A single aspartate stands apart in this binding site: it lies in a loop, while every other residue of the site belongs to a helix. The target was a glutamyl-tRNA reductase dimerisation domain-containing protein from Haloferacaceae, and the binder a nanobody. Every structure and binding outcome below was predicted by modelling the pair, and none was measured.

Target sequence: MTDLSPDVHAVLTQLLDEAREHVRAGDSETAYELVETGETVTKNKVPAGELKARLLHGWAELPSLVEHDPAVATEYLQSMQRLLDEQSG

Starting nanobody: QVQLQESGGGLVQAGGSLRLSCAASGTISRIRMMGWYRQAPGKEREFVATILSNGKTRYADSVKGRFTISRDNAKNTVYLQMNSLKPEDTAVYYCAVLASVSSSNDDIGLYWGQGTQVTVSS

In silico complex, binder last:
């Protein structure tokens, strides 16, 4: 169980959505910036625990996927969104 | 600390235009993302538009072609130009800013405005 604030949940959701859209559009440079921002928000705003560890792992894997396998990167971003949504009170 | 000041809301007839502003003040090192969200009574908050530090923008499908987000980096201000307004655009509009307040990338803050009411009458 994680105590993620609704504001942090909303911002992470938006960052995942934005990253997914730019990966689909072939805009890898923008996707890299969004991944960096998502990692920073996760480090600073997500409480210690399993969610934080899994999100940080995901953000770390994404640059290689964006570069080498954009379709997989899109699916991976969607799986991170599902992980984020599974945290509830 | 960062404070956000929203302005530009009001009452307008369908087909009209409004321009929202959101000025960020305080100690700001770097703005990563600025955006607009809205919430109508009895509904969940929804995304409207974002602008990234590199100038790239994204819009909700419901506002594409009618709304334009822009920013003035010298003033740390984001704007939302809303044209061809419809009654379904009626909502409280919230500005959101993700910004660093020091030179450290780890010192990032999430800031929300208090909201500005937009009412579109038929």
């Amino acid at each position: 169980m994680t105590d993620l604030s609704p504001d942090v949940h909303a911002v992470l959701t938006q960052l995942l959505d934005e990253a997914r859209e730019h990966v689909r559009a072939g805009d890898s440079e923008t996707a890299y910036e969004l991944v960096e921002t998502g990692e920073t928000v996760t480090k600073n705003k997500v409480p210690a625990g399993e969610l934080k560890a899994r999100l940080l792992h995901g953000w770390a894997e994404l640059p290689s996927l964006v570069e080498h396998d954009p379709a997989v990167a899109t699916e991976y971003l969607q799986s991170m969104q599902r992980l984020l949504d599974e945290q509830s009170g | 600390q960062v404070q956000l000041q929203e302005s530009g809301g009001g009452l307008v007839q369908a087909g009209g235009s409004l321009r929202l502003s959101c000025a960020a003040s305080g100690t700001i090192s770097r703005i990563r993302m600025m955006g607009w969200y809205r919430q109508a009574p009895g509904k969940e908050r929804e995304f409207v538009a974002t602008i990234l530090s590199n100038g790239k923008t994204r819009y909700a499908d419901s506002v594409k072609g009618r709304f334009t987000i822009s920013r003035d980096n010298a003033k740390n201000t984001v704007y939302l130009q809303m044209n061809s307004l419809k009654p379904e655009d009626t909502a409280v509009y919230y500005c959101a800013v993700l910004a660093s307040v020091s030179s450290s990338n780890d010192d990032i803050g999430l800031y929300w405005g208090q909201g500005t009411q937009v009412t579109v009458s038929s």

Residues are numbered sequentially along each chain, without an antibody scheme. All changes were to the binder, and each round began from the running best, initially the starting nanobody.

## Round 1: M33L+T50K

In CDR1, M33 rested against target L15; in CDR2, T50 met target Q14 and hydrogen-bonded to E18. The changes were predicted to leave affinity far lower, and no reliable pose emerged. Lysine might complement E18 in charge, but was perhaps too long for a threonine's place; leucine's branching could also have interfered.

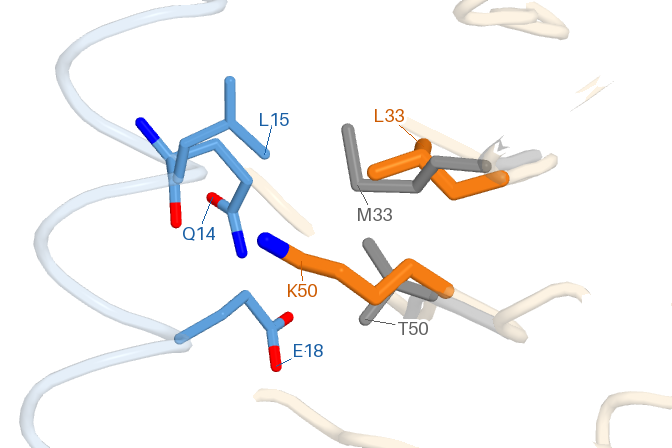
T50K+M33L laid onto the earlier pose near target Q14, L15 and E18, with old side chains gray, new ones orange and target residues blue. Dashes in these pictures mark polar contacts in a single prediction; the text follows the consensus of the predictions, so the two can differ.

## Round 2: S53F+N54G

Both CDR2 residues touched target E33, S53 only faintly, and N54 hydrogen-bonded to target T30. The pair was predicted to reduce affinity, and its placement was uncertain. Glycine cannot supply that side-chain bond, and phenylalanine may have crowded E33.

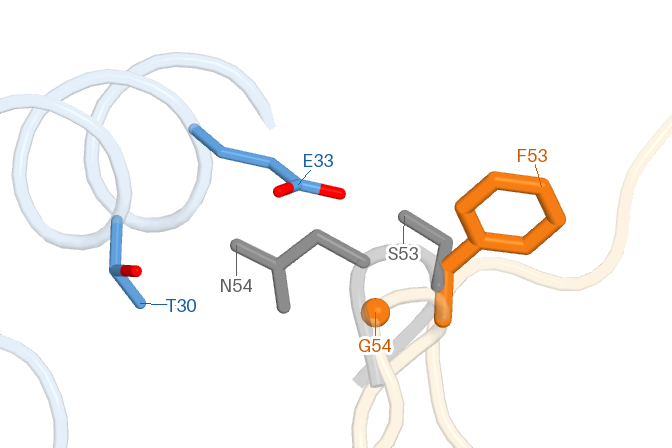
N54G+S53F beside target T30 and E33.

## Round 3: R30K

Binder R30, in CDR1, had no lasting target contact. No effect on affinity was expected from this change, which was not kept. Lysine preserved the charge and likewise stayed clear, although binder R58 gained a salt bridge to target D17.

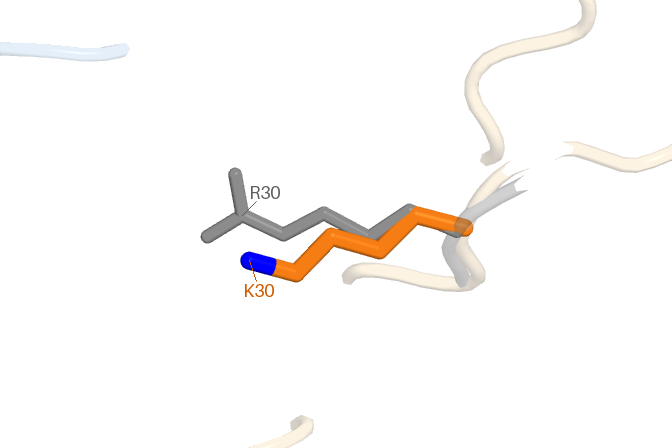
R30K, with the old binder laid onto the new pose and no target residue near enough to draw.

## Round 4: S53G+N105P+L110D

S53 grazed target E33. In CDR3, N105 brushed target E36, T40 and N44, and L110 leaned on V11. The binder ended up with far worse predicted binding and no dependable pose. A plausible cause was aspartate's charge, placed against hydrophobic V11 and near acidic target D7.

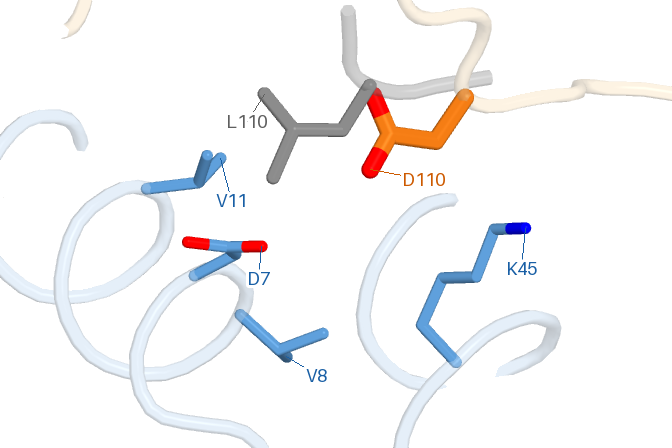
L110D near target D7, V8, V11 and K45.

## Round 5: M33L+L52K+N54D

M33 and CDR2's L52 covered target L15 and L34 respectively, while N54 engaged target T30 and E33. This variant was modelled as a far worse binder than the running best and could not be placed confidently. Lysine against a leucine and aspartate beside a glutamate both seemed unfavorable, though neither was tested alone.

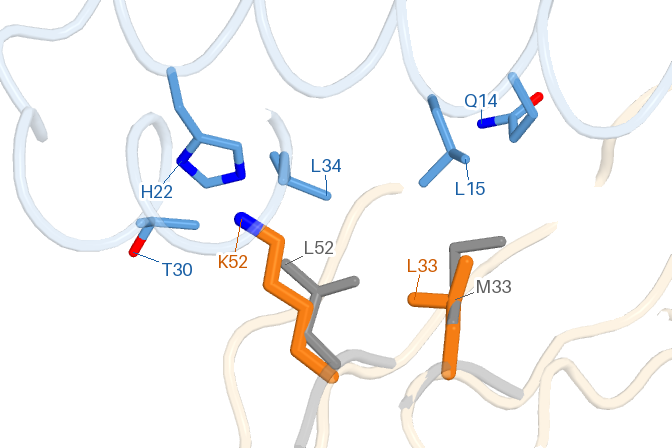
L52K+M33L laid onto the earlier pose near target Q14, L15, H22, T30 and L34.

## Round 6: T50Q+N54I

T50 and N54 hydrogen-bonded to target E18 and T30, respectively. Replacing both left predicted affinity far lower, with the pose unresolved. Isoleucine's side chain cannot hydrogen-bond, and glutamine may have overreached threonine's position.

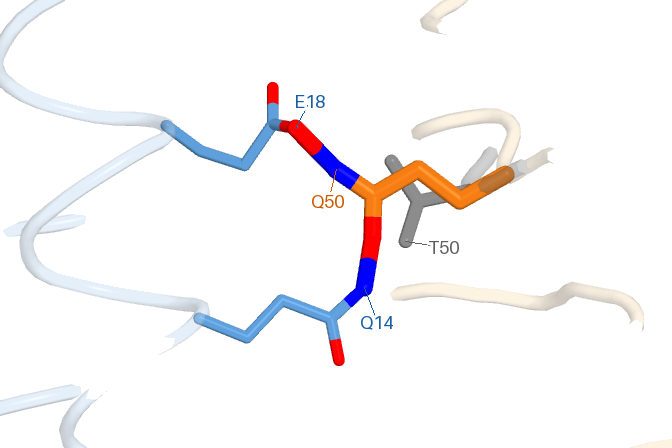
T50Q beside target Q14 and E18.

## Round 7: M33P+N54T+D107T

M33 contacted target L15, N54 met target T30 and E33, and CDR3's D107 skimmed target N44. The combination was predicted to reduce affinity sharply, and gave no trustworthy pose. Proline might have distorted CDR1, or threonine fallen short of T30.

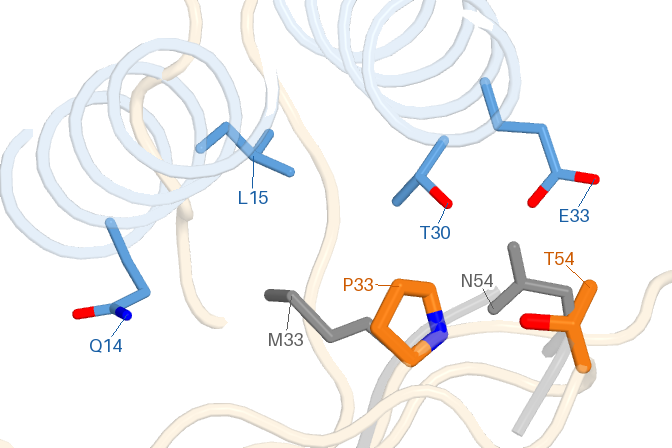
M33P+N54T laid onto the earlier pose near target Q14, L15, T30 and E33.

## Round 8: L98Y

L98, in CDR3, sat against target V41. The computed effect on affinity was strongly detrimental, and no convincing pose remained. Since this change came alone, it suggested that the hydrophobic space beside V41 could not accommodate a bulky ring with a polar tip.

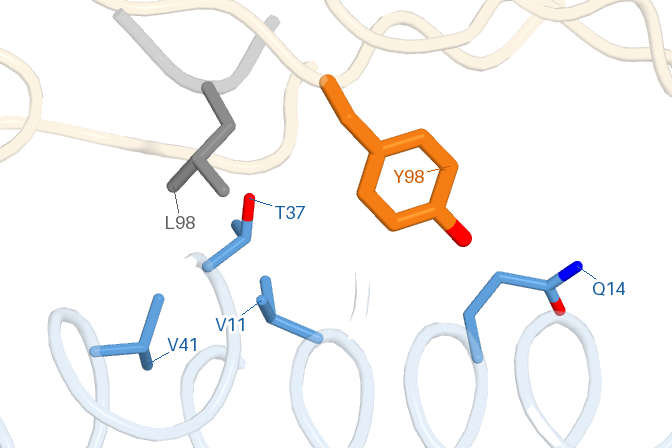
L98Y among target V11, Q14, T37 and V41.

## Round 9: R32A+K56R+D106I

CDR1's R32 lightly touched target E36 and T37, CDR2's K56 formed a salt bridge with the loop aspartate, target D27, and CDR3's D106 made a backbone hydrogen bond with target N44. The binder was expected to bind far worse, and its pose was indeterminate. K56R conserved charge, so altered shape or the other two changes may have been responsible.

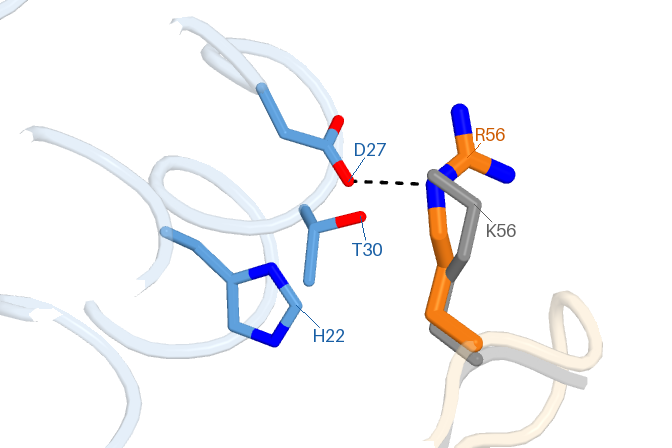
K56R near target H22, D27 and T30.

## Round 10: S29Y+V101T+N105P

S29 in CDR1 and V101 in CDR3 had no steady partners, while N105 grazed target E36, T40 and N44. The variant was a worse predicted binder than the running best. None of the new residues held the target, though binder L98 gained contact with target T37. The contacts offered little explanation.

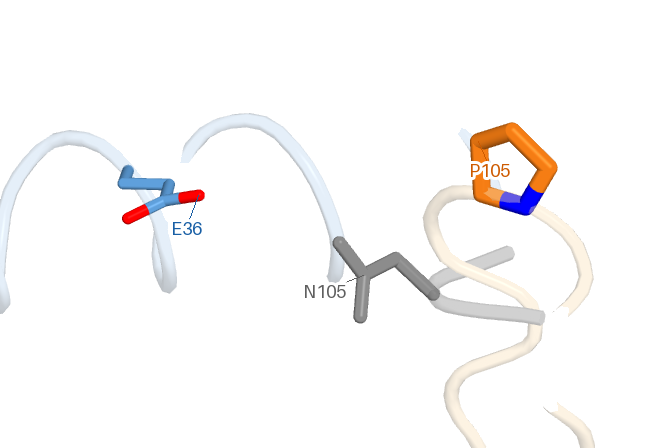
N105P near target E36.

## Round 11: S53G+N105P+L110I

S53 and N105 touched the target only marginally, and L110 lay against target V11. These changes left predicted affinity far higher, and the variant became the running best. G53 and P105 made no steady contact, but I110 met both target V8 and V11. Binder R30 also gained a salt bridge to target E36, and R32 settled against target T37.

Only position 110 distinguished this variant from round 4, so isoleucine was greatly preferred to aspartate, presumably because it matched the valines. The gain over the start could not be assigned to any one change.

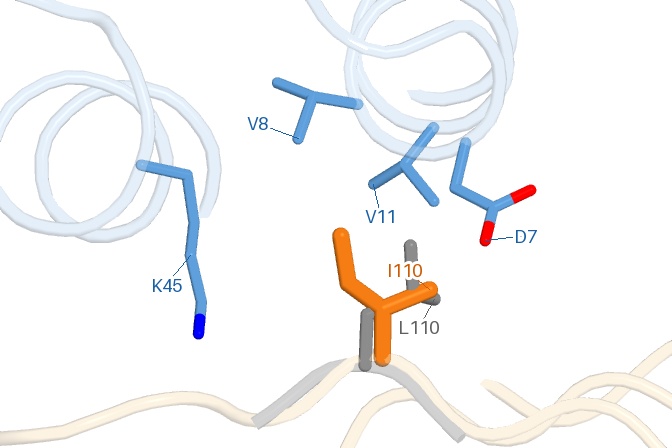
L110I near target D7, V8, V11 and K45.

## Round 12: S100D

S100, in CDR3, had no stable target contact. The change was predicted to enhance affinity and was carried forward. Aspartate made no stable contact either, so any benefit was probably indirect, perhaps through loop shape.

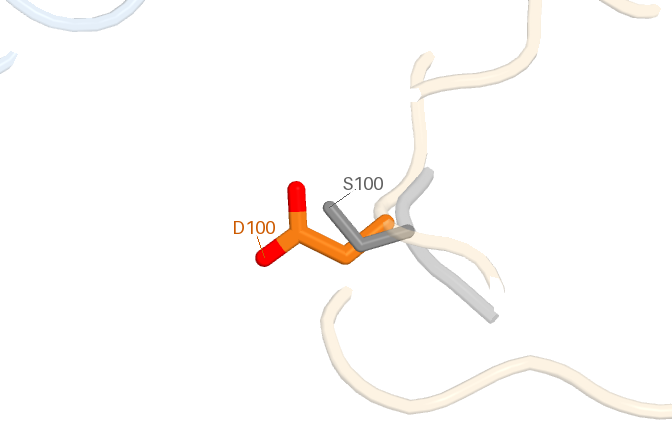
S100D, with no target residue near enough to draw.

## Round 13: S29Y+M34A

Neither CDR1 residue engaged the target. The modelled effect on affinity was beneficial, and both changes were kept. The replacements also stayed off the target, but binder I110 gained contact with target D7 while I108 lost V41. The binder may have shifted subtly; which change mattered remained unknown.

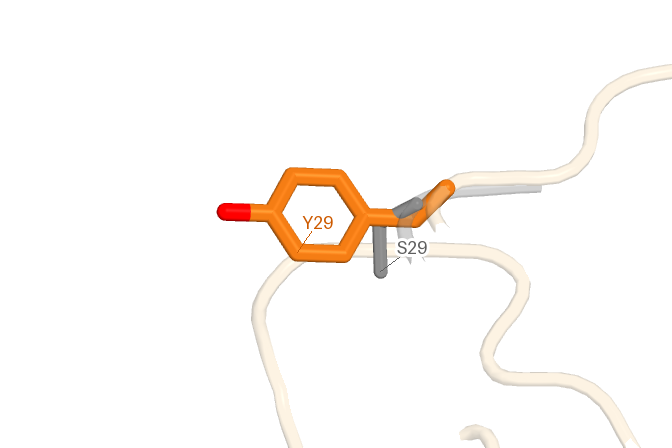
S29Y, with no target residue close enough to show.

## Round 14: D100N

Binder D100 lacked a steady target partner. The variant was expected to bind about as well as before, and aspartate was retained. N100 also made no contact, while binder D106 gained a salt bridge to target K43 and a hydrogen bond to N44. Negative charge at position 100 thus seemed dispensable.

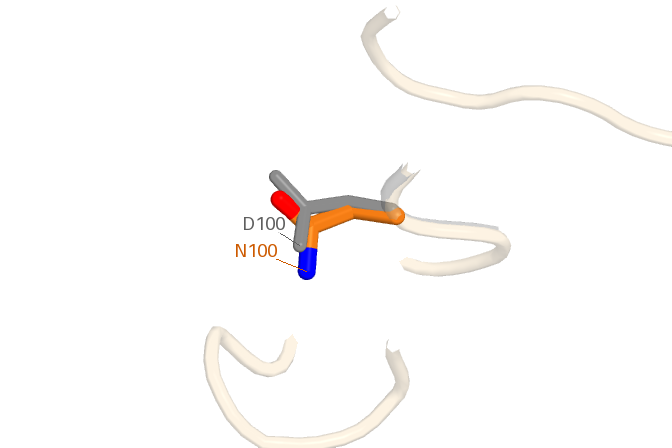
D100N, with no target residue in drawing range.

## Round 15: M33W

M33 now nestled against target Q14 and L15. The variant was predicted to be a far worse binder than the running best. Tryptophan touched target V11 and Q14 but lost L15, and binder I110 lost target D7. The rigid ring probably could not follow methionine's path to L15, consistent with the poor showing of variants carrying leucine or proline here.

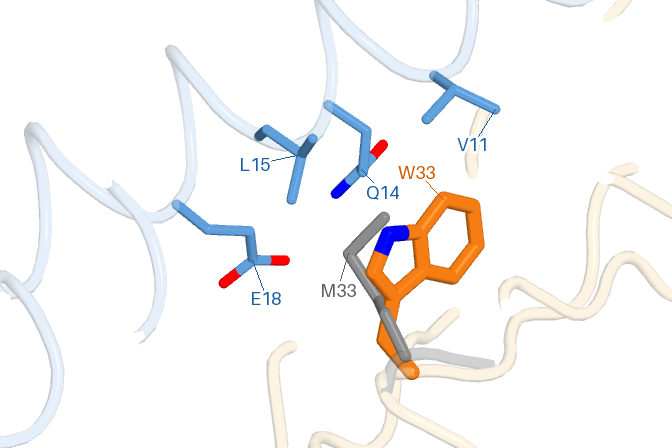
M33W among target V11, Q14, L15 and E18.

## Round 16: P105D+I108V+I110L

In CDR3, P105 brushed target T40 and N44; I108 met target T40 and made a backbone hydrogen bond with K45; and I110 covered target D7, V8 and V11. The changes left predicted affinity lower. D105 made no steady contact, V108 kept its partners and added target V41, and L110 kept the same neighbors. Binder D106 and D107 gained hydrogen bonds to target N44, but framework W112 lost its bond to D7. That loss, or a looser loop without proline, may have outweighed the additions.

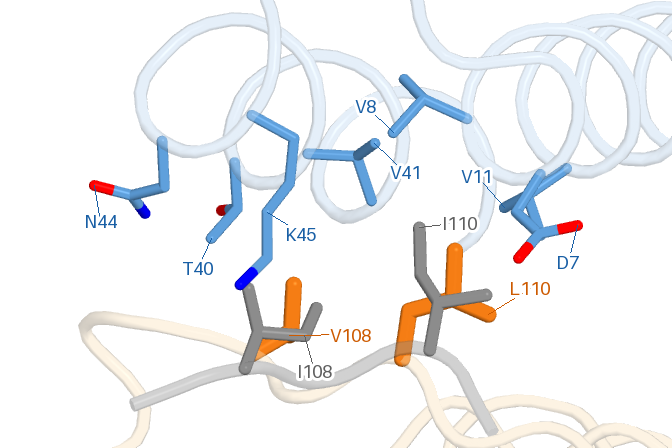
I110L+I108V near target D7, V8, V11, T40, V41, N44 and K45.

## Round 17: R58E+L98E+G109Y

CDR2's R58 lay along target E18 and E21, forming a salt bridge with E18. L98 contacted target V11, L15 and V41, and CDR3's G109 skimmed target K45. The set was predicted to reduce affinity greatly, and yielded no credible pose. E58 probably faced repulsion and E98 put charge among hydrophobic residues, although tyrosine's bulk could also have contributed.

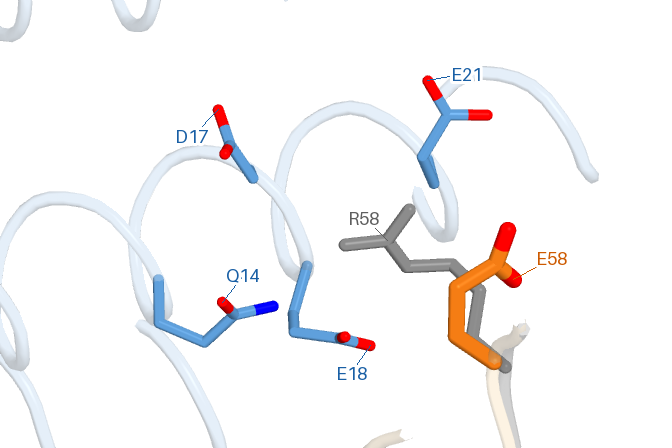
R58E laid onto the earlier pose near target Q14, D17, E18 and E21.

## What the target favored

The best design came from round 13 and carried S29Y+M34A+S53G+S100D+N105P+L110I. Its interface was modelled confidently, with predicted binding far better than at the start.

Final nanobody: QVQLQESGGGLVQAGGSLRLSCAASGTIYRIRMAGWYRQAPGKEREFVATILGNGKTRYADSVKGRFTISRDNAKNTVYLQMNSLKPEDTAVYYCAVLADVSSSPDDIGIYWGQGTQVTVSS

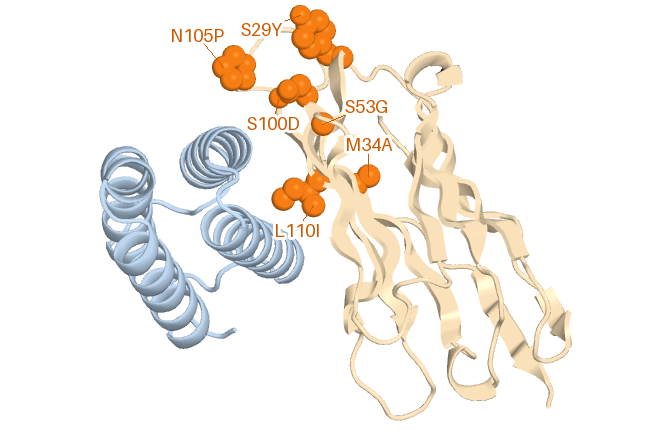
The final complex, with target pale blue, binder pale orange and side chains differing from the start as orange spheres.

The predictions favored modestly sized hydrophobic side chains over the target's V8, V11, L15, L34, T40 and V41: methionine at binder position 33, leucine at 52 and 98, and isoleucine at 108 and 110. Framework Y37 and F47 met target Q14, and W112 held D7.

Around these, the favored design kept binder T50 and N54 for hydrogen bonds to target E18 and T30, and positive R58 and K56 for target E18 and D27, with R32 bonding to T37. These polar preferences were less certain, because those positions changed only in combination.

The clearest things to avoid, according to the models, were large aromatics at binder positions 33 and 98 and negative charge at 110. Predicted gains came with these central residues preserved or conservatively replaced, and with changes at positions having little or no target contact.